A histidine on a loop just past the end of a helix is the landmark of this site on the small subunit of acetolactate synthase isozyme 2 from Marinobacter. The binder is an antibody Fv. All structures and binding effects described here come from computation, and none has been measured.

Target: MNQVIPSSTTTSNRHVLHCRMQSEPAGLERLCRVVRVRGFRIAGMSVESSGEHFDIALTLEGSRSISMLQSQLLKLHTVGEVVLGAQQARSVA

Starting Fv: VH: EVQLVESGGNLVQPGGSLRLSCEVSGFTISSYYMSWVRQAPGQGLEWLSIIKRTGLTFYAESVKDRFTISRPDSKNTLYLQMNSLRAEDTGTYFCARPYYYGDKNKQVWGQGTTVTVSS VL: DIQMTQSPSSLSASVGDRVTITCQASQDDDYNINWYQQKPGKAPKLLIYGISNLATGVSSKFSGSGSGTHFTLTISSLQPEDIATYYCQQHVFVPLSFGGGTKVEIK

The predicted pose of the binder on its target:
Amino acid sequence: MNQVIPSSTTTSNRHVLHCRMQSEPAGLERLCRVVRVRGFRIAGMSVESSGEHFDIALTLEGSRSISMLQSQLLKLHTVGEVVLGAQQARSVA
Amino acid sequence: EVQLVESGGNLVQPGGSLRLSCEVSGFTISSYYMSWVRQAPGQGLEWLSIIKRTGLTFYAESVKDRFTISRPDSKNTLYLQMNSLRAEDTGTYFCARPYYYGDKNKQVWGQGTTVTVSS
Amino acid sequence: DIQMTQSPSSLSASVGDRVTITCQASQDDDYNINWYQQKPGKAPKLLIYGISNLATGVSSKFSGSGSGTHFTLTISSLQPEDIATYYCQQHVFVPLSFGGGTKVEIK
């Protein structure tokens, strides 16, 4: 059963991911699409180009499994590494 | 001179095991993604497996849990360990350094090794 | 997993004909599509990468196009040396699925 059940709470966890991928055309767009489709919001993103690669740091908000997002990002052919950072609680205003 | 030479193809009974080797020359195997692709007699190409530069592996569903791709650090050789072989595994097995963006002149295929699974 | 459906499975055409082979993905996405030529008893040869880019040393009679779920390989003027089986492959998500192939023959 793949039915999405809406959460009655909106508490989000912040996550940091570090990705390394080949710097192909549209590569960043594909990476961001996977993040969105898997239900995460990008709260911050930095990209450093080093020759043939991008080194990407993502700050994400979302309550879904971050390890499942990691596994989906690694299915992108040009993504070589996805390393989970420390999980951060969302700041309370 | 970049070359990939497959070996280890043989006749084997159903349920048996076989280990394919792909000897690599002209580049360091661990610096590239490496892949296995097969082709049944008279049929199309089937992507089987890839090992990324980091050592992370992926498999087609048809061979997951039966086949293992590997590249031991001390050798410049790609392996495919095939267990629980079935008649539908019969075919020619190609070792490949697959296309990767910016690498259009560097895609390389071996000439293949033939596996026959028959009683 | 992404399925690539290639059509036709075979075709027969005259020397000089324009030939078009199609490949359709099971899901809409931002694909890169590679096209390969394989002659009997040989390993596949890359013709087109990234939908429309000609591989080094490949004749400009070959061209690729498409977007979304629909992609094509075109041979502008079929010659006897083009007798082969042609495959598409999506090259974005593992498993990097191939189409079923199109066998091209001369009438």
């Amino acid at each position: 059963m793949n039915q999405v059940i809406p959460s009655s709470t909106t508490t989000s966890n912040r996550h940091v991911l570090h990705c390394r991928m080949q710097s192909e055309p549209a590569g960043l767009e594909r990476l961001c699409r996977v993040v969105r489709v898997r239900g995460f919001r990008i709260a911050g993103m930095s990209v450093e180009s080093s020759g043939e690669h991008f080194d990407i740091a993502l700050t994400l908000e979302g309550s879904r499994s971050i390890s499942m997002l990691q596994s989906q990002l690694l299915k992108l052919h040009t993504v070589g590494e996805v390393v989970l950072g420390a999980q951060q609680a969302r700041s309370v205003a | 001179e970049v070359q990939l030479v497959e070996s280890g193809g043989n006749l084997v009974q159903p349920g048996g095991s076989l280990r394919l080797s792909c000897e690599v020359s002209g580049f360091t195997i661990s610096s590239y993604y490496m892949s296995w692709v097969r082709q049944a007699p008279g049929q199309g190409l089937e992507w089987l497996s890839i090992i990324k530069r980091t050592g992370l592996t992926f498999y087609a569903e048809s061979v997951k849990d039966r086949f293992t791709i590997s590249r031991p650090d001390s050798k410049n050789t790609l392996y495919l360990q095939m267990n629980s072989l079935r008649a539908e595994d019969t075919g020619t097995y190609f070792c490949a350094r697959p296309y990767y963006y910016g690498d259009k002149n560097k895609q390389v295929w071996g000439q293949g090794t033939t596996v026959t699974v028959s009683s | 997993d992404i399925q690539m459906t290639q059509s036709p499975s075979s075709l027969s055409a005259s020397v000089g004909d324009r030939v078009t082979i199609t490949c359709q993905a099971s899901q809409d996405d931002d694909y890169n599509i590679n096209w390969y030529q394989q002659k009997p008893g040989k390993a596949p040869k890359l013709l087109i990468y990234g939908i429309s880019n000609l591989a080094t040393g490949v004749s400009s009679k070959f061209s690729g196009s498409g977007s979304g779920t629909h992609f094509t390989l075109t041979i502008s003027s079929l010659q006897p040396e083009d007798i082969a089986t042609y495959y598409c492959q999506q090259h974005v998500f593992v498993p990097l699925s191939f189409g079923g192939g199109t066998k091209v023959e001369i009438k």

Numbering is sequential along each chain. Binder residues carry H: or L: for heavy or light chain, and target residues have no prefix. The histidine is His77, and both chains gather around it. The heavy chain also covers the neighbouring Leu74 and Gly80 and the Gln22–Pro25 segment, while the light chain reaches a helix bearing Arg30, Arg33 and Val34. Each round tests a substitution against the baseline, the best design so far.

In the first round, L:Y31W renders the binder neither more nor less potent in the prediction. Either ring in this CDR-L1 position only grazes Arg30, so the larger one has little to work with. L:Asn32 loses its hydrogen bond to Arg30 at no evident cost, and the tyrosine stays.

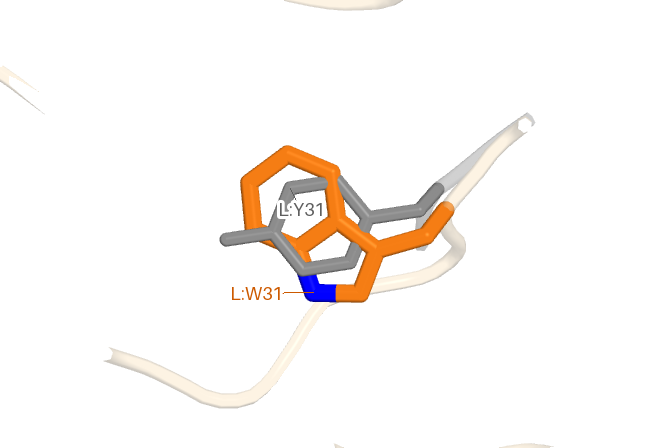
L:Y31W, with no target residue near enough to draw; close-ups show the old side chain in gray, the new in orange and target residues in blue. Throughout, dashed lines are the polar contacts of just the one model drawn; only those that persist from model to model count as bonds in the text.

With H:Y101M applied, predicted binding is greatly reduced. The CDR-H3 tyrosine lies along Ser23, Glu24 and Pro25, and its backbone hydrogen-bonds to Gln22. Methionine gives up Pro25 and that bond, and the L:Asn32–Arg30 bond goes too. A flat ring probably covers this loop better than a flexible chain does.

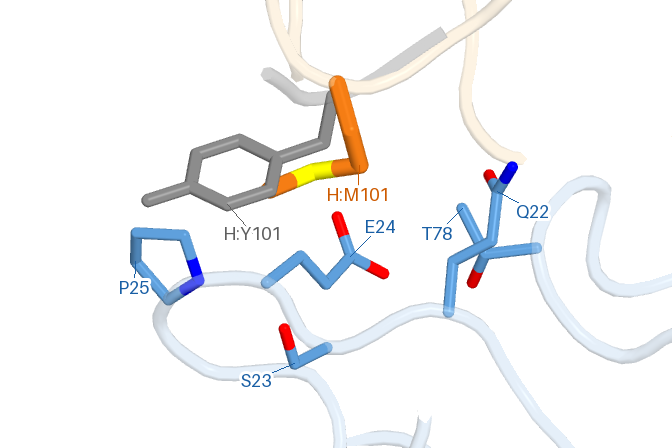
H:Y101M beside Gln22, Ser23, Glu24, Pro25 and Thr78.

Under H:T54N, the computed affinity moves downward. Asparagine keeps this CDR-H2 position's hydrogen bond to the Gly80 backbone but loses threonine's contact with Glu81. The longer amide may fit less neatly against the strand.

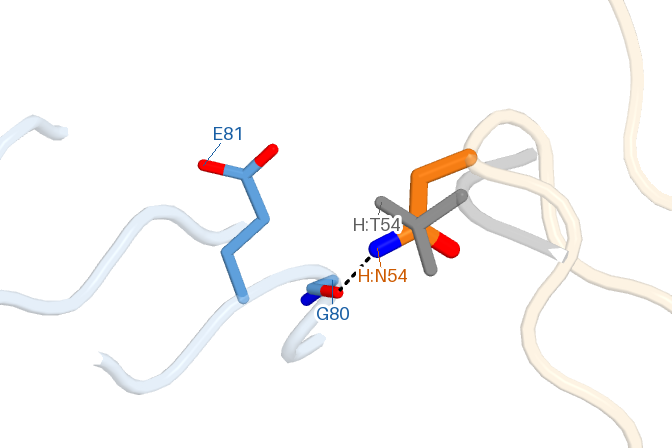
H:T54N beside Gly80 and Glu81.

L:V92L is predicted to bind tighter than the baseline, and is carried forward. In CDR-L3, leucine keeps valine's contact with Arg30 and the main-chain hydrogen bond with His77, and its extra length reaches Leu76, plausibly filling a hydrophobic gap. Nearby, L:Asp30 settles against Arg30 in a salt bridge, and L:Phe93 picks up Lys75.

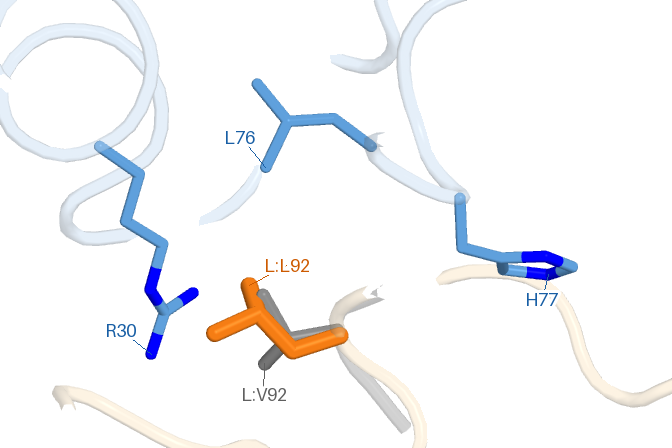
L:V92L with Arg30, Leu76 and His77.

Set against this new baseline, the L:F93M variant binds more weakly in the model. The phenylalanine spans Val34, Lys75 and Leu76, whereas methionine misses Val34. L:Asp30 also eases away from Arg30, and H:Thr54 loses its bond to Gly80. The ring seems to provide a useful bridge between two parts of the target.

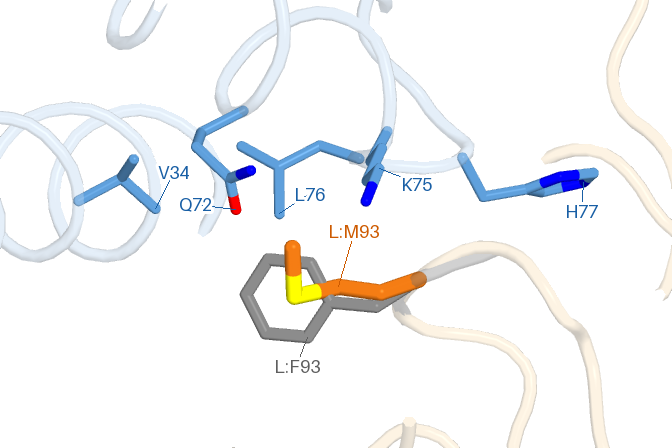
L:F93M among Val34, Gln72, Lys75, Leu76 and His77.

With H:Y33L included, the binder is expected to underperform the baseline. Leucine in CDR-H1 still touches His77 but cannot make the tyrosine's hydrogen bonds to the backbone of His77 and Val79. H:Tyr101 loses Ser23, and new contacts from H:Thr54 to Gly80 and L:His91 to His77 evidently do not compensate.

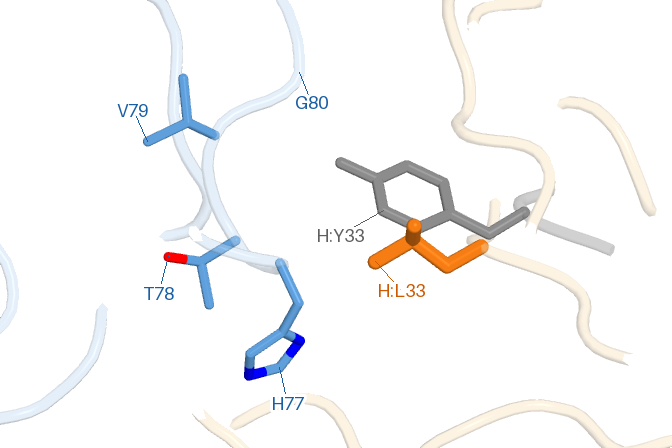
H:Y33L beside His77, Thr78, Val79 and Gly80.

H:Y101S renders the binder less potent in the prediction. Serine barely reaches the Ser23–Pro25 stretch that tyrosine covers, and the bond to Gln22 disappears. This again suggests the ring matters, though the contacts do not explain why methionine, on the earlier baseline, costs more.

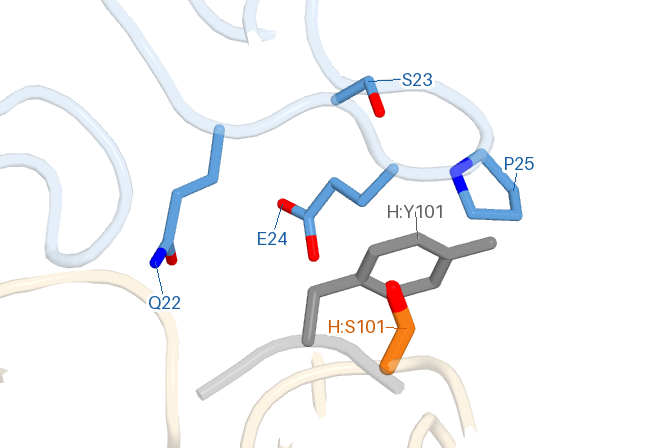
H:Y101S beside Gln22, Ser23, Glu24 and Pro25.

With L:N32M applied, modelled binding falls sharply. The CDR-L1 asparagine hydrogen-bonds to Glu24, while methionine merely rests against Arg30, and L:Asp30 loses its close packing with that arginine. A greasy side chain between two charged groups probably leaves them poorly satisfied.

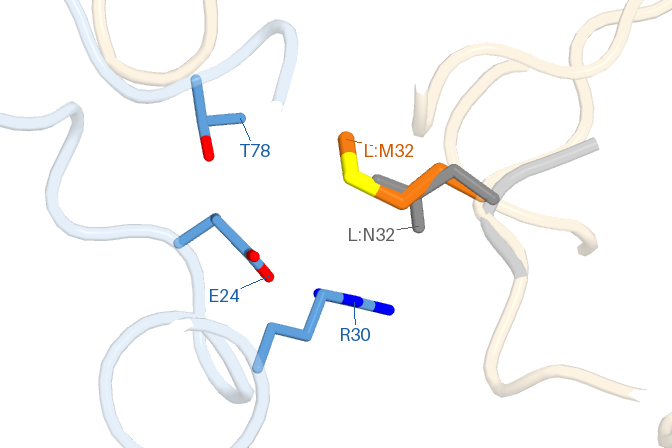
L:N32M with Glu24, Arg30 and Thr78.

Under H:Y99H, the predicted affinity hardly moves, and the baseline stands. This CDR-H3 tyrosine bonds to His77 through its own backbone, and histidine only brushes Gln22 and His77. H:Tyr101 meanwhile trades Ser23 for Thr78. The side chain at H:99 appears to contribute little directly.

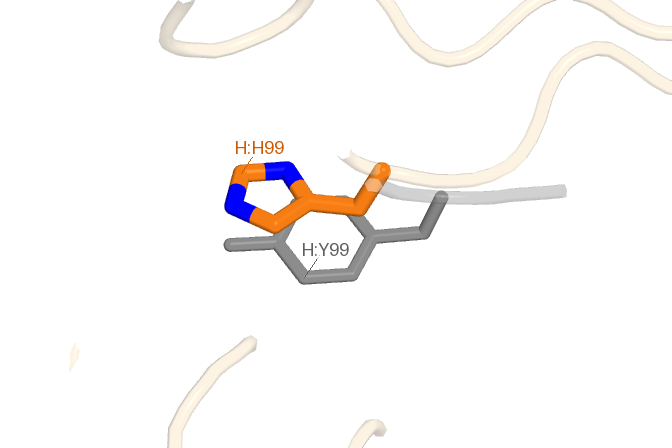
H:Y99H, with no target residue near enough to draw.

L:L92F comes out far looser than the baseline in the calculation. Phenylalanine retains leucine's contacts with Arg30, Leu76 and His77, but the adjacent L:Phe93 loses Val34. The likely reading is that leucine fills the available space and a ring crowds its neighbour out of position.

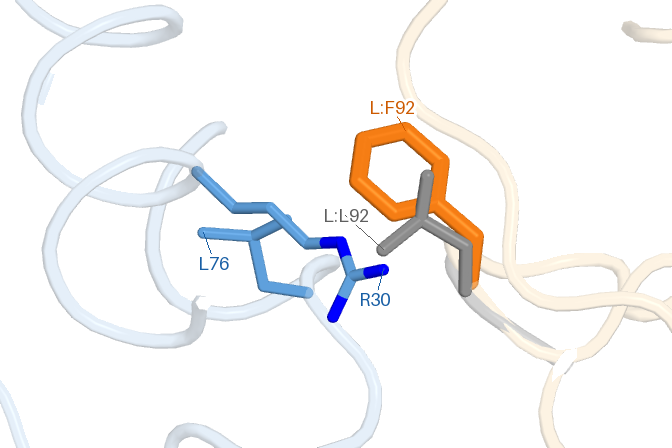
L:L92F with Arg30 and Leu76.

Compared with the baseline, the L:F93G variant is predicted to bind far more weakly. Without a side chain, the position loses Val34 and only skims Lys75, Leu76 and His77. The effect spreads: H:Arg53 loses its hydrogen bond to His53, H:Thr54 its bond to Gly80, and L:Asp30 its packing with Arg30. A new backbone bond from L:Asp28 to Arg33 is little recompense.

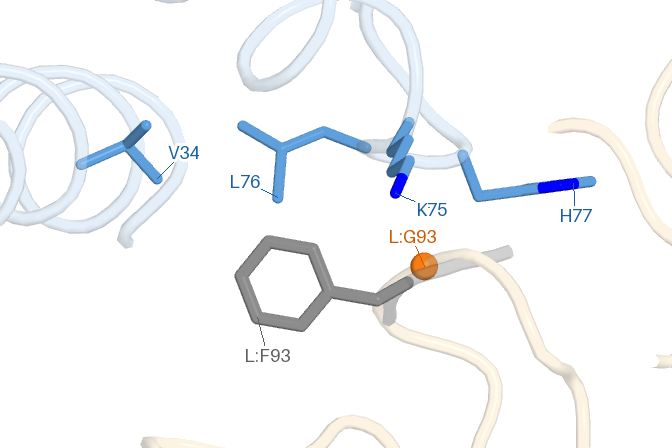
L:F93G with Val34, Lys75, Leu76 and His77.

Carrying L:F93L, the binder is expected to fall well short of the baseline. Leucine holds Lys75 and Leu76 but misses Val34, and L:Asp30 again loosens from Arg30. Every replacement for this phenylalanine forfeits Val34, so hydrophobicity without the ring's shape seems insufficient. Why leucine fares worse than methionine is not apparent from the contacts.

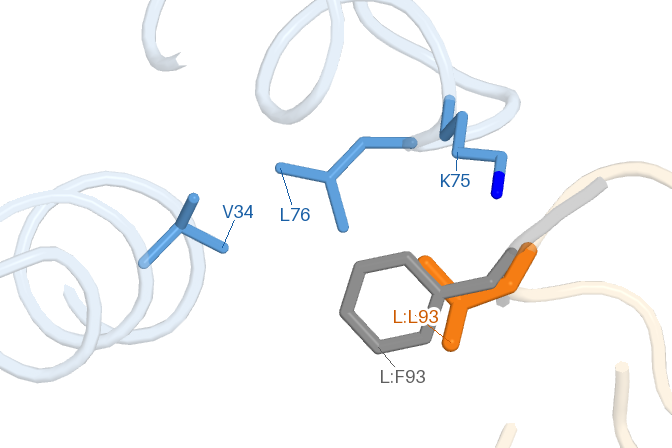
L:F93L with Val34, Lys75 and Leu76.

L:V94D renders the binder more potent in the prediction, and joins the baseline. The main-chain hydrogen bond from this CDR-L3 position to Lys75 survives. Where valine leans on Lys75, aspartate contacts His77 and hydrogen-bonds to it, a natural pairing of carboxylate and imidazole. H:Lys52 also gains a bond to the His77 backbone, and H:Thr54 closes in on Gly80.

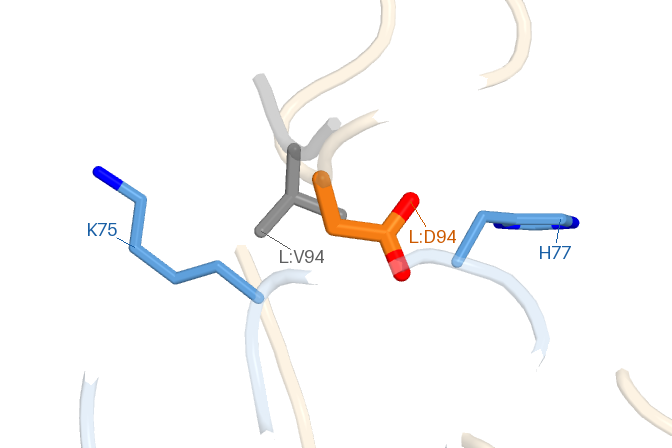
L:V94D with Lys75 and His77.

With H:G102Y applied, predicted binding is enhanced, and this substitution is kept too. Glycine in CDR-H3 scarcely reaches Glu52. Tyrosine lies against Glu52 and Ser23 and hydrogen-bonds to the serine's side chain and backbone. H:Tyr100 switches its hydrogen bond from His53 to Glu52, and H:Tyr101 lets go of Gln22. The newly covered surface presumably outweighs those losses.

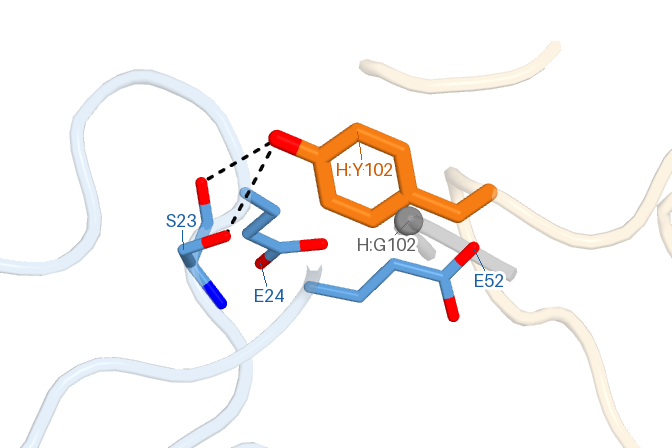
H:G102Y with Ser23, Glu24 and Glu52.

Under H:Y33A, the computed affinity stays about level, so the tyrosine remains. Alanine loses the contact and hydrogen bond with His77, but CDR-H3 steps in: H:Tyr99 and H:Tyr100 both bond to that residue, while H:Tyr100 leaves Glu52 and H:Tyr102 releases the Ser23 backbone. Alanine may allow a rearrangement that leucine does not, although the two are tested on different baselines.

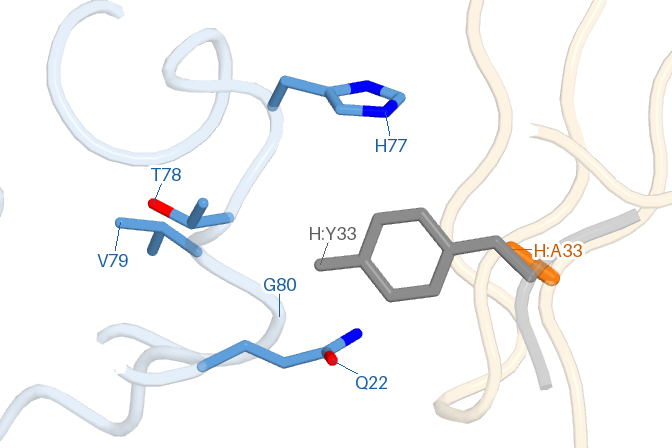
H:Y33A with Gln22, His77, Thr78, Val79 and Gly80.

H:T54S is practically indistinguishable from the baseline in the model, and is not adopted. Serine sits against Gly80 and bonds to its backbone just as threonine does. Taken with the asparagine result, this suggests that a short hydroxyl side chain suits the spot and the methyl is dispensable.

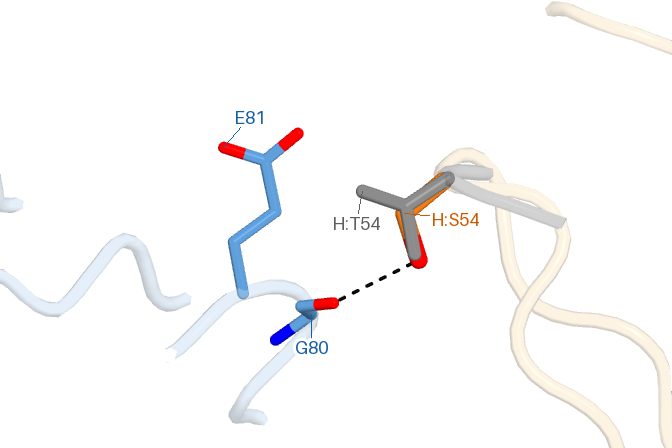
H:T54S beside Gly80 and Glu81.

Against the baseline, the H:K52Y variant is predicted to bind far more weakly. The CDR-H2 lysine hydrogen-bonds to the backbone of Leu74, Leu76, His77 and Val79, an arrangement suited to an ammonium group among carbonyls at a helix end. Tyrosine is unlikely to reproduce it, but the variant cannot be placed on the target reliably, so its contacts are unknown.

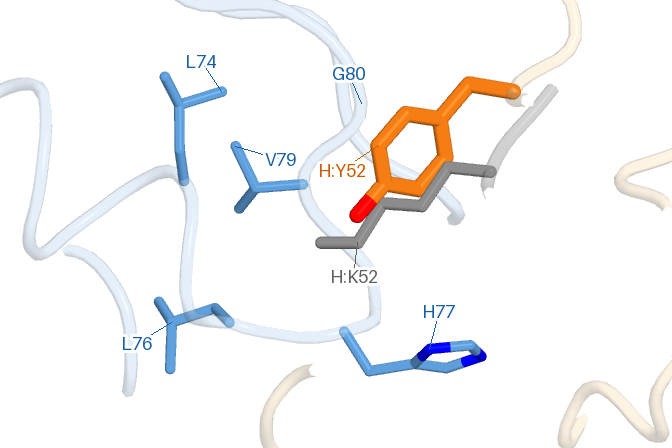
H:K52Y with Leu74, Leu76, His77, Val79 and Gly80.

The best design overall combines L:V92L, L:V94D and H:G102Y. It is predicted to bind far better than the starting Fv, with a confidently modelled interface.

Final Fv: VH: EVQLVESGGNLVQPGGSLRLSCEVSGFTISSYYMSWVRQAPGQGLEWLSIIKRTGLTFYAESVKDRFTISRPDSKNTLYLQMNSLRAEDTGTYFCARPYYYYDKNKQVWGQGTTVTVSS VL: DIQMTQSPSSLSASVGDRVTITCQASQDDDYNINWYQQKPGKAPKLLIYGISNLATGVSSKFSGSGSGTHFTLTISSLQPEDIATYYCQQHLFDPLSFGGGTKVEIK

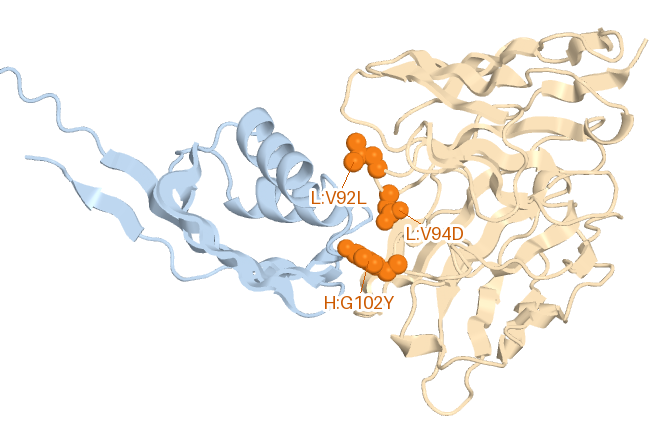
The final complex, with the target in pale blue, the binder in pale orange and side chains that differ from the start as orange spheres.

The predictions favor a binder that grips the His77 loop from both chains, with lysine at H:52 for its backbone and aspartate at L:94 for the histidine itself. Beside that polar core they favor closely fitted hydrophobic groups: leucine at L:92 reaching Leu76, and phenylalanine at L:93 extending to Val34. Tyrosines at H:101 and H:102 cover the Ser23–Pro25 loop and Glu52, asparagine at L:32 partners Glu24, and threonine or serine at H:54 meets Gly80. The untested L:Asp29 and L:Asp30 pair with Arg33 and Arg30.

L:31 and H:99 tolerate the ring swaps tried, and H:33 tolerates alanine in the final design, though leucine there is disfavored on an earlier baseline. The predictions argue against a ring at H:52 or L:92, removing the ring at L:93 or H:101, a hydrophobic side chain at L:32, and an amide at H:54.